User: The target is a DUF2190 family protein.

Target sequence: MATDPRYMSFDHQYVETVQTTAAVEAHRFVTRGGAYPSAGAYAAGVSVYAAPGQGELTAKGYQVDDGTNAVYEGQLNPSTTPFKTSVFPYQGLLSIVTSGIAIVEVDSTATFAIDDAVVANATGQANDGGQGVVLGRALDAITSAGAGQYIRVKLGNEAGA

Starting binder: SYIEYLIINIQINKNVEVESVTIKRYPSGLSLDELDILVEKAIEEKKKEAKKIGKDYVFTVKIPHEVPHN

The two are predicted to dock like this:
Amino acid sequence: MATDPRYMSFDHQYVETVQTTAAVEAHRFVTRGGAYPSAGAYAAGVSVYAAPGQGELTAKGYQVDDGTNAVYEGQLNPSTTPFKTSVFPYQGLLSIVTSGIAIVEVDSTATFAIDDAVVANATGQANDGGQGVVLGRALDAITSAGAGQYIRVKLGNEAGA
Amino acid sequence: SYIEYLIINIQINKNVEVESVTIKRYPSGLSLDELDILVEKAIEEKKKEAKKIGKDYVFTVKIPHEVPHN
């Protein structure tokens, strides 16, 4: 517990908000569109919180406006539209770390030495892949692969020399 | 910290019964339990307004949510 990076305090992070329409787990690489990158592809940052999926919302009895069931404020009339037009379907807001040190969930097959290059897998987990865009450097070691592990990553989105 | 809004539509019929709650925008870091609490409060508030209206009506409610930021 004391060595789990999720409980560490970090300075010098930059966080911004992007939009997503899909479920996103916390501590995952994501694009500016709020989706997981393709494996080995560029990611804009690391999610701070999970964003719920539409299925989680509907399971709780809520509806989600997917653009086909838009509901407008006002008096309902079955034969006409309301006064107000919806300008957007459902939007999830997602805080992402774009600079500094971020905590990233690790691919269950990955191992890391400190300072190893970090790439993303297809679900935004940190991977020890050989090819791909390097998204940062590992600040923690993973000596035995397994599910449910997290590392600190020093984010750096520029290509190395 | 900064403010993002939970945006929901609450459809209430002429008998002051909730027909549906639609989530339009979900702010960062809001838990599903917090969502339920905020929606229930909004429903109770809008039922009072719906009683005065006396017709099928949809309310758009914007609820501020403080997002931790550093």

All structures and outcomes here are predictions from a structural model, plausible but unverified by measurement.

The first step swaps binder Tyr57 to Val and His69 to Asp. Tyr57, on strand 3, rests against target Gly74 and Gln75, while loop residue His69 meets target Val15. Does this strengthen the binder's hold?

Model: No, predicted binding stays roughly where it was. Val57 only grazes target Leu76 and Asp69 finds no steady partner, so the old contacts seem dispensable. The starting design remains the parent sequence, the best so far.

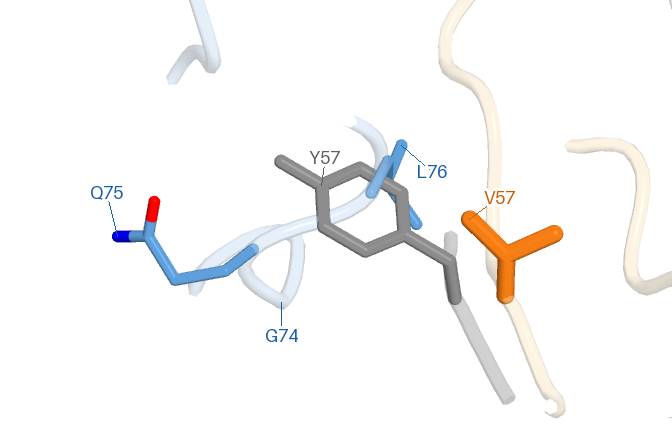
Binder Tyr57 to Val near target Gly74, Gln75 and Leu76, with the old side chain gray, the new one orange and target residues blue. Only one of the repeated predictions is pictured each time, with dashes for its possible hydrogen bonds; a bond that most other predictions lack is treated as absent in the text.

User: Are Leu35 to Arg and Val58 to Asn expected to increase affinity? Binder Leu35, in helix 1, touches target Tyr62; Val58 sits among target Val71, Tyr72, Glu73 and Leu76.

Model: No, a large decrease is expected. Arg35 forms a salt bridge with target Glu56, and Asn58 hydrogen-bonds to the target's Tyr72 backbone. These bonds may not repay the cost of burying polar groups, though either swap could be responsible.

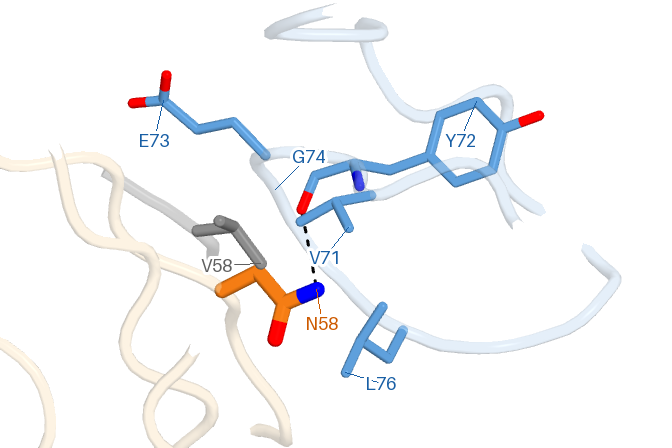
Binder Val58 to Asn among target Val71, Tyr72, Glu73 and Leu76.

User: Tyr2 to Arg with Thr22 to Ala: gain, loss or wash? Binder Tyr2 hydrogen-bonds to target Thr17 and Ser95; Thr22, on strand 2, lies along target Gln63, Val64 and Asp65.

Model: A predicted wash. Arg2 makes equivalent hydrogen bonds, and Ala22 keeps only Gln63, suggesting threonine's other contacts add little.

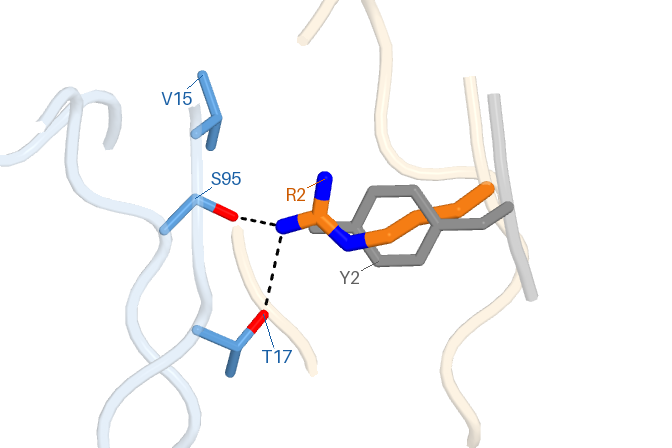
Binder Tyr2 to Arg beside target Thr17 and Ser95.

User: Do Glu4 to Phe and Lys24 to Gln make the association less stable? On binder strand 1, Glu4 hydrogen-bonds to target Thr17 and touches Leu93. Lys24 forms a salt bridge with target Asp65 and hydrogen bonds with Ser86 and Phe88.

Model: No, the modelled association becomes more stable, and both swaps enter the parent sequence. Phe4 lies against target Thr17 and Leu93, while Gln24 gives up the salt bridge but keeps the bond to Phe88's backbone. A ring plausibly suits the leucine better than a carboxylate, but this step cannot divide the credit.

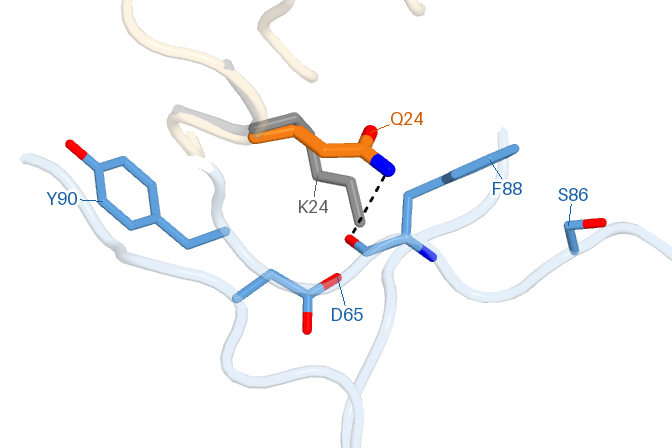
Binder Lys24 to Gln near target Asp65, Ser86 and Phe88.

User: Does the binder lose affinity with Gln24 to Lys and Arg25 to Gln? Its Gln24 contacts target Phe88, and Arg25 hydrogen-bonds to target Gln91 and touches Leu93.

Model: No, predicted affinity is preserved. Lys24 regains the Asp65 salt bridge, while Gln25 keeps Leu93 but drops the Gln91 bond. The effects may cancel, or both may be small.

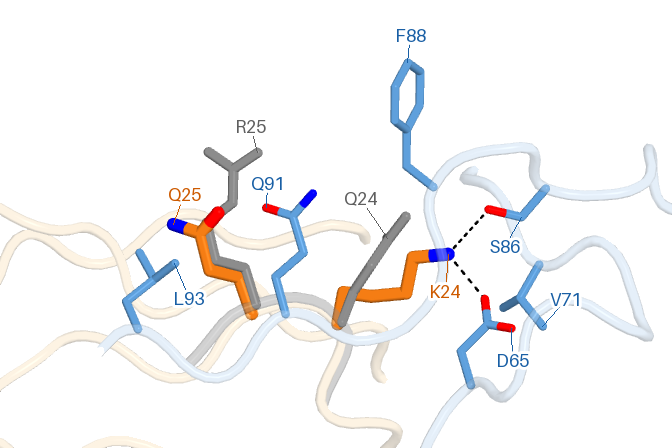
Binder Gln24 to Lys and Arg25 to Gln near target Asp65, Phe88, Gln91 and Leu93.

User: Would Ile23 to Glu and Lys55 to Glu tighten or loosen the grip? Binder Ile23 nestles among target Leu57, Tyr62 and Tyr90; loop residue Lys55 touches target Gln75.

Model: Loosen it greatly, in the prediction, which no longer places the binder reliably. A charge in that hydrophobic pocket is the likelier cause, although the swaps are not separated.

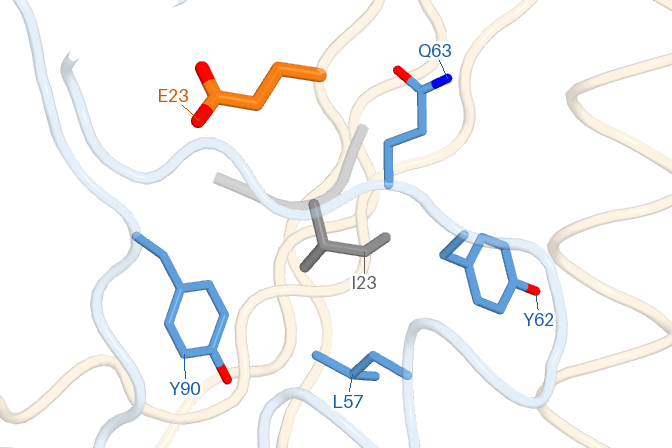
Binder Ile23 to Glu, overlaid on the parent's pose, among target Leu57, Tyr62 and Tyr90.

User: Binder Pro27, in the loop after strand 2, just brushes target Leu93. Does Pro27 to Arg strengthen the hold?

Model: No, predicted binding gets weaker. Arg27 hydrogen-bonds to target Thr17 and Ser95, but binder Phe4 loses its contacts with Thr17 and Leu93. Arginine may crowd out the ring, and proline's rigidity may also be missed.

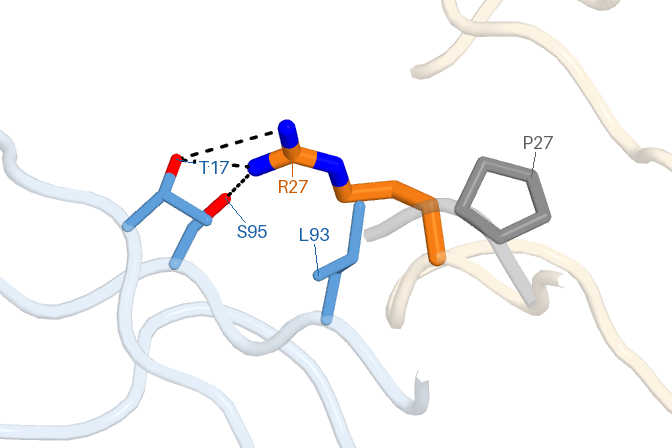
Binder Pro27 to Arg beside target Thr17, Leu93 and Ser95.

User: Is Tyr26 to Trp expected to raise affinity? Binder Tyr26 sits against target Pro52, Leu57 and Tyr90, its backbone paired with Gln91 and Leu93.

Model: Yes, an increase is expected, and Trp26 joins the parent sequence. It keeps the same partners, so the larger ring probably fills this hydrophobic pocket more completely. Binder Leu32 also reaches target Glu56, while Phe4 loses Thr17.

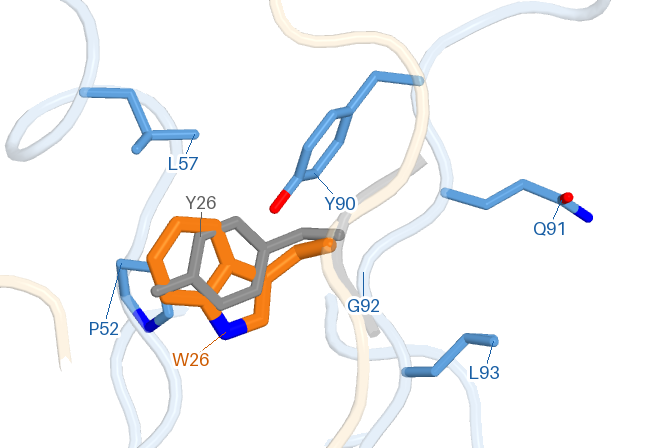
Binder Tyr26 to Trp among target Pro52, Leu57 and Tyr90.

User: Binder Phe4 now touches only target Leu93. Is Phe4 to Glu a gain, loss or wash?

Model: A predicted loss. Glu4 still reaches Leu93, but a charged side chain presumably covers it less favorably. This lone reversal suggests phenylalanine contributed to the earlier gain.

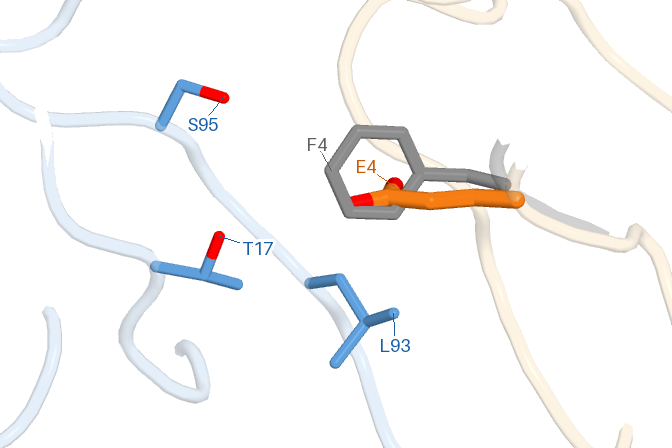
Binder Phe4 to Glu near target Thr17, Leu93 and Ser95.

User: Do Asn9 to Lys and Asp36 to Asn destabilize the complex? Binder Asn9 touches target Val71; Asp36, in helix 1, forms a salt bridge with target Lys60 and a hydrogen bond with Tyr62.

Model: Yes, the modelled complex is less stable. Lys9 adds a hydrogen bond to Val71's backbone, while Asn36 keeps Tyr62 but loses the salt bridge. That missing charge pair is a plausible cause, though Lys9 could contribute.

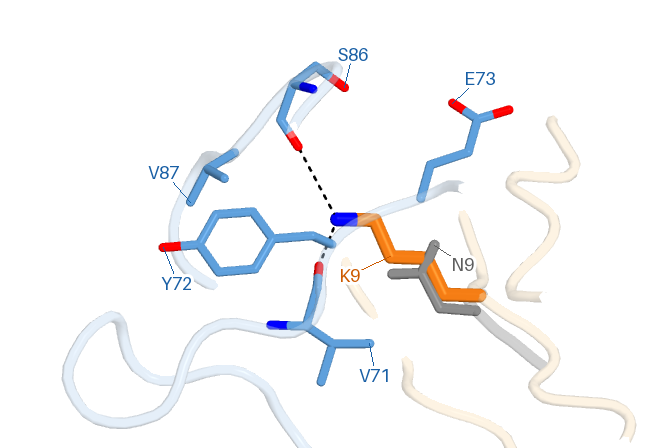
Binder Asn9 to Lys near target Val71, Tyr72 and Glu73.

User: Do Phe4 to Arg and Phe59 to Val cost affinity? Binder Phe4 covers target Leu93, and Phe59, on strand 3, skims target Glu73.

Model: Yes, much predicted affinity is lost. Arg4 leaves Leu93 and only grazes target Thr17; Val59 has no lasting target contact. This fits a hydrophobic preference at position 4, though shrinking Phe59 might also disturb the binder's fold.

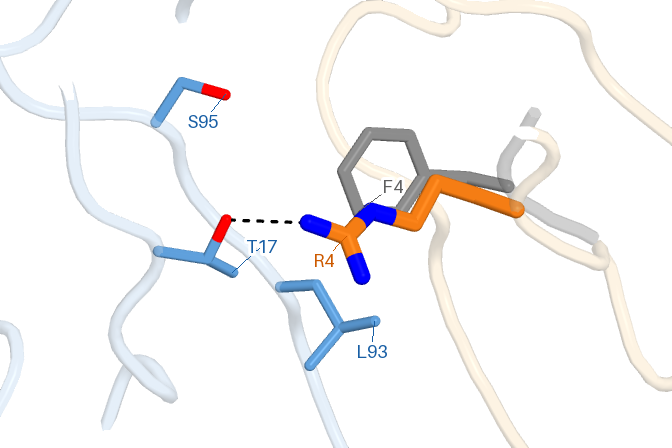
Binder Phe4 to Arg near target Thr17, Leu93 and Ser95.

User: Would Val21 to Leu tighten or loosen the grip? Binder Val21, on strand 2, touches target Tyr62 and pairs its backbone with Gln63.

Model: It is predicted to loosen it. Leu21 keeps both interactions, so the contacts don't explain this. Valine's compact, beta-branched shape may suit the strand better.

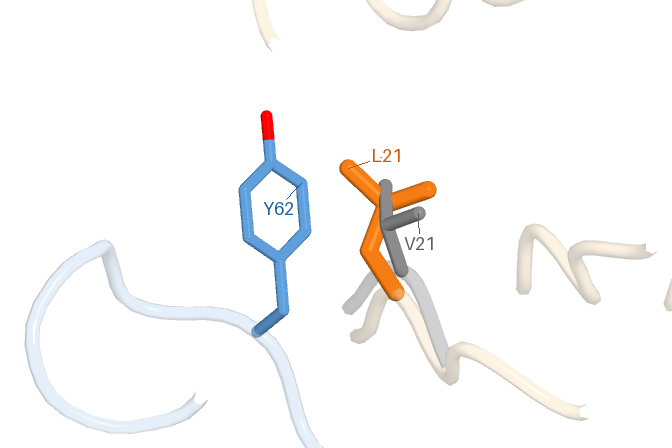
Binder Val21 to Leu against target Tyr62.

User: Binder Arg25 hydrogen-bonds to target Gln91 and touches Leu93. Does Arg25 to Tyr strengthen binding?

Model: No, computed binding weakens. Tyr25 touches both residues without the hydrogen bond. Gln25 also lacked that bond, with no net loss in its pairing, so the rigid ring may be the real drawback.

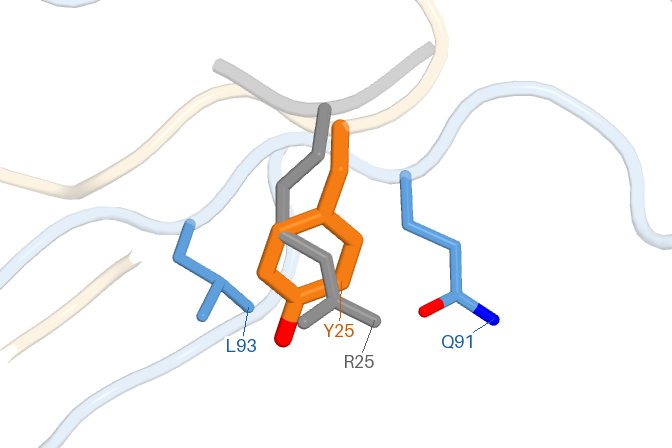
Binder Arg25 to Tyr beside target Gln91 and Leu93.

User: Should Lys55 to Phe and Phe59 to Leu increase affinity? Binder Lys55 meets target Gln75, and Phe59 skims target Glu73.

Model: No real change is expected. Phe55 still meets Gln75, and Leu59 makes no steady target contact. Position 55 seems not to need its charge.

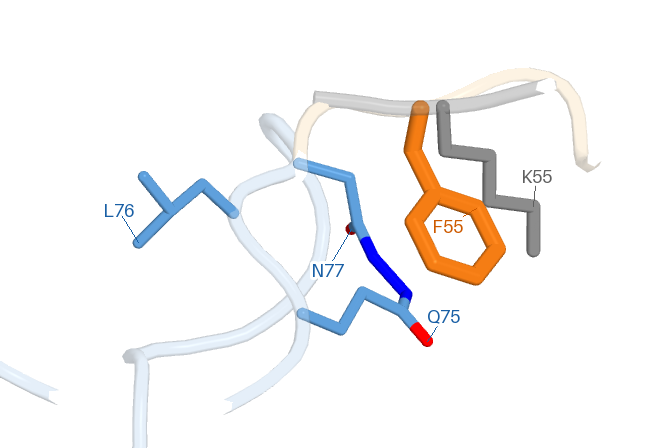
Binder Lys55 to Phe near target Gln75, Leu76 and Asn77.

User: Gain, loss or wash for Val21 to Phe with Thr22 to Arg? Binder Val21 engages target Tyr62 and Gln63; Thr22 lies along target Gln63 to Asp65.

Model: A large predicted loss. Phe21 still touches Tyr62 but loses the backbone bond to Gln63, and Arg22 retains only Gln63. Bulk at either position may distort the strand pairing.

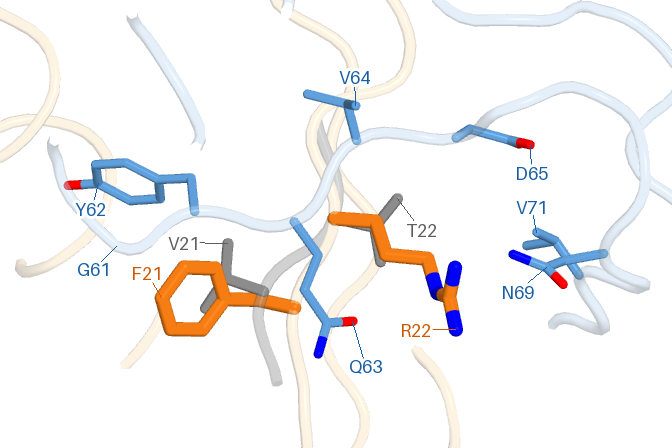
Binder Val21 to Phe and Thr22 to Arg along target Tyr62, Gln63, Val64 and Asp65.

User: Do Val21 to Ala and Ser28 to Arg make the association less stable? Binder Val21 leans on target Tyr62; loop residue Ser28 touches target Leu94 and hydrogen-bonds to Leu93 and Ser95.

Model: Yes, far less stable in the model, with no trustworthy bound arrangement. Alanine may cover too little of Tyr62, or arginine may not fit where serine does.

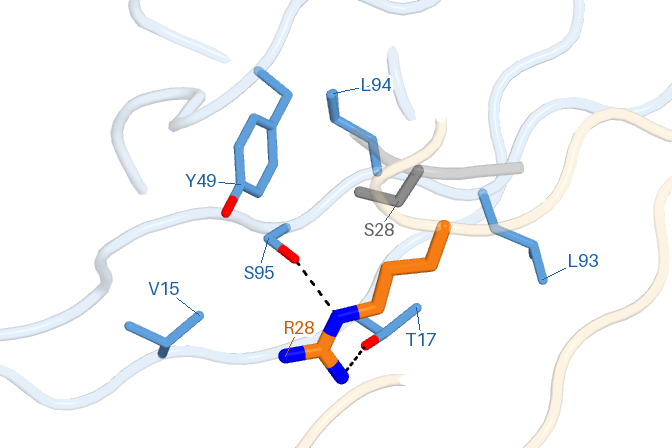
Binder Ser28 to Arg near target Leu93, Leu94 and Ser95.

User: Is affinity lost with Gln24 to Ser and Pro27 to Leu? Binder Gln24 pairs its backbone with target Gln91, and Pro27 brushes target Leu93.

Model: Yes, the predicted loss is large, and the binder's placement becomes uncertain. Both replacements of Pro27 accompany losses, hinting that proline shapes this loop, but Ser24 may share the blame.

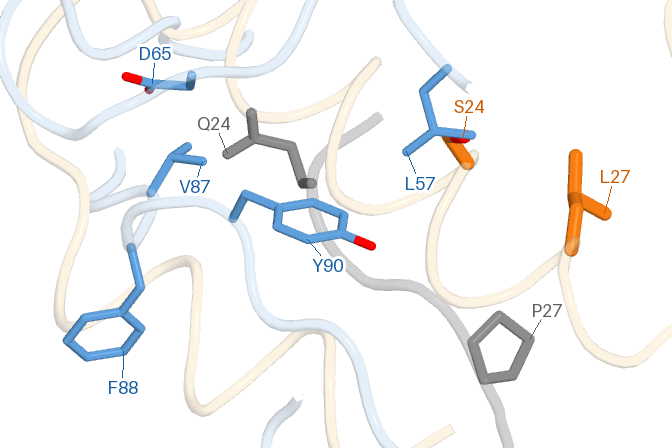
Binder Gln24 to Ser and Pro27 to Leu, overlaid on the parent's pose, with target Asp65, Phe88 and Tyr90.

User: Which design is best overall, and what does this target want?

Model: The best predicted design carries Glu4 to Phe, Lys24 to Gln and Tyr26 to Trp: SYIFYLIINIQINKNVEVESVTIQRWPSGLSLDELDILVEKAIEEKKKEAKKIGKDYVFTVKIPHEVPHN

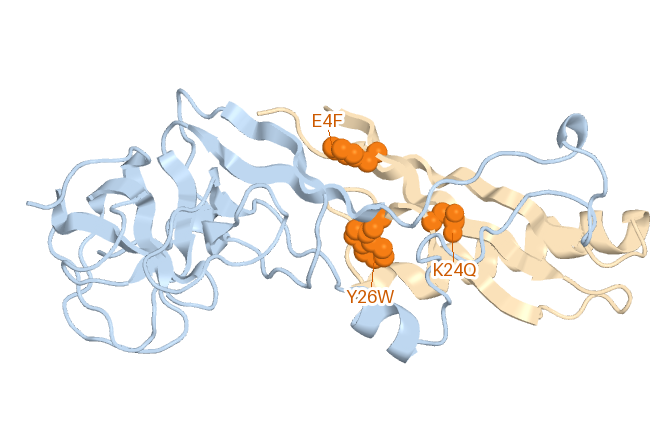
The final complex, with the target pale blue, the binder pale orange and side chains that differ from the start as orange spheres.

The predictions favor an interface built on binder strand 2, its backbone paired with target Gln63, Gln91 and Leu93. Its side chains do best as hydrophobic shapes that fit: valine at 21 against target Tyr62, isoleucine at 23 among Leu57, Tyr62 and Tyr90, and tryptophan at 26 against Pro52, Leu57 and Tyr90. They also favor phenylalanine at binder position 4 over target Leu93, a flexible polar residue at 25 and proline at 27.

Paired swaps more tentatively support keeping binder Leu35 and Val58 hydrophobic, Ser28 small and Asp36 charged opposite target Lys60. Binder positions 2, 55, 57 and 69 look more forgiving.

The predictions argue against charges at binder positions 4 and 23, resizing Val21, a ring at 25, and trading hydrophobic contact for extra hydrogen bonds or salt bridges.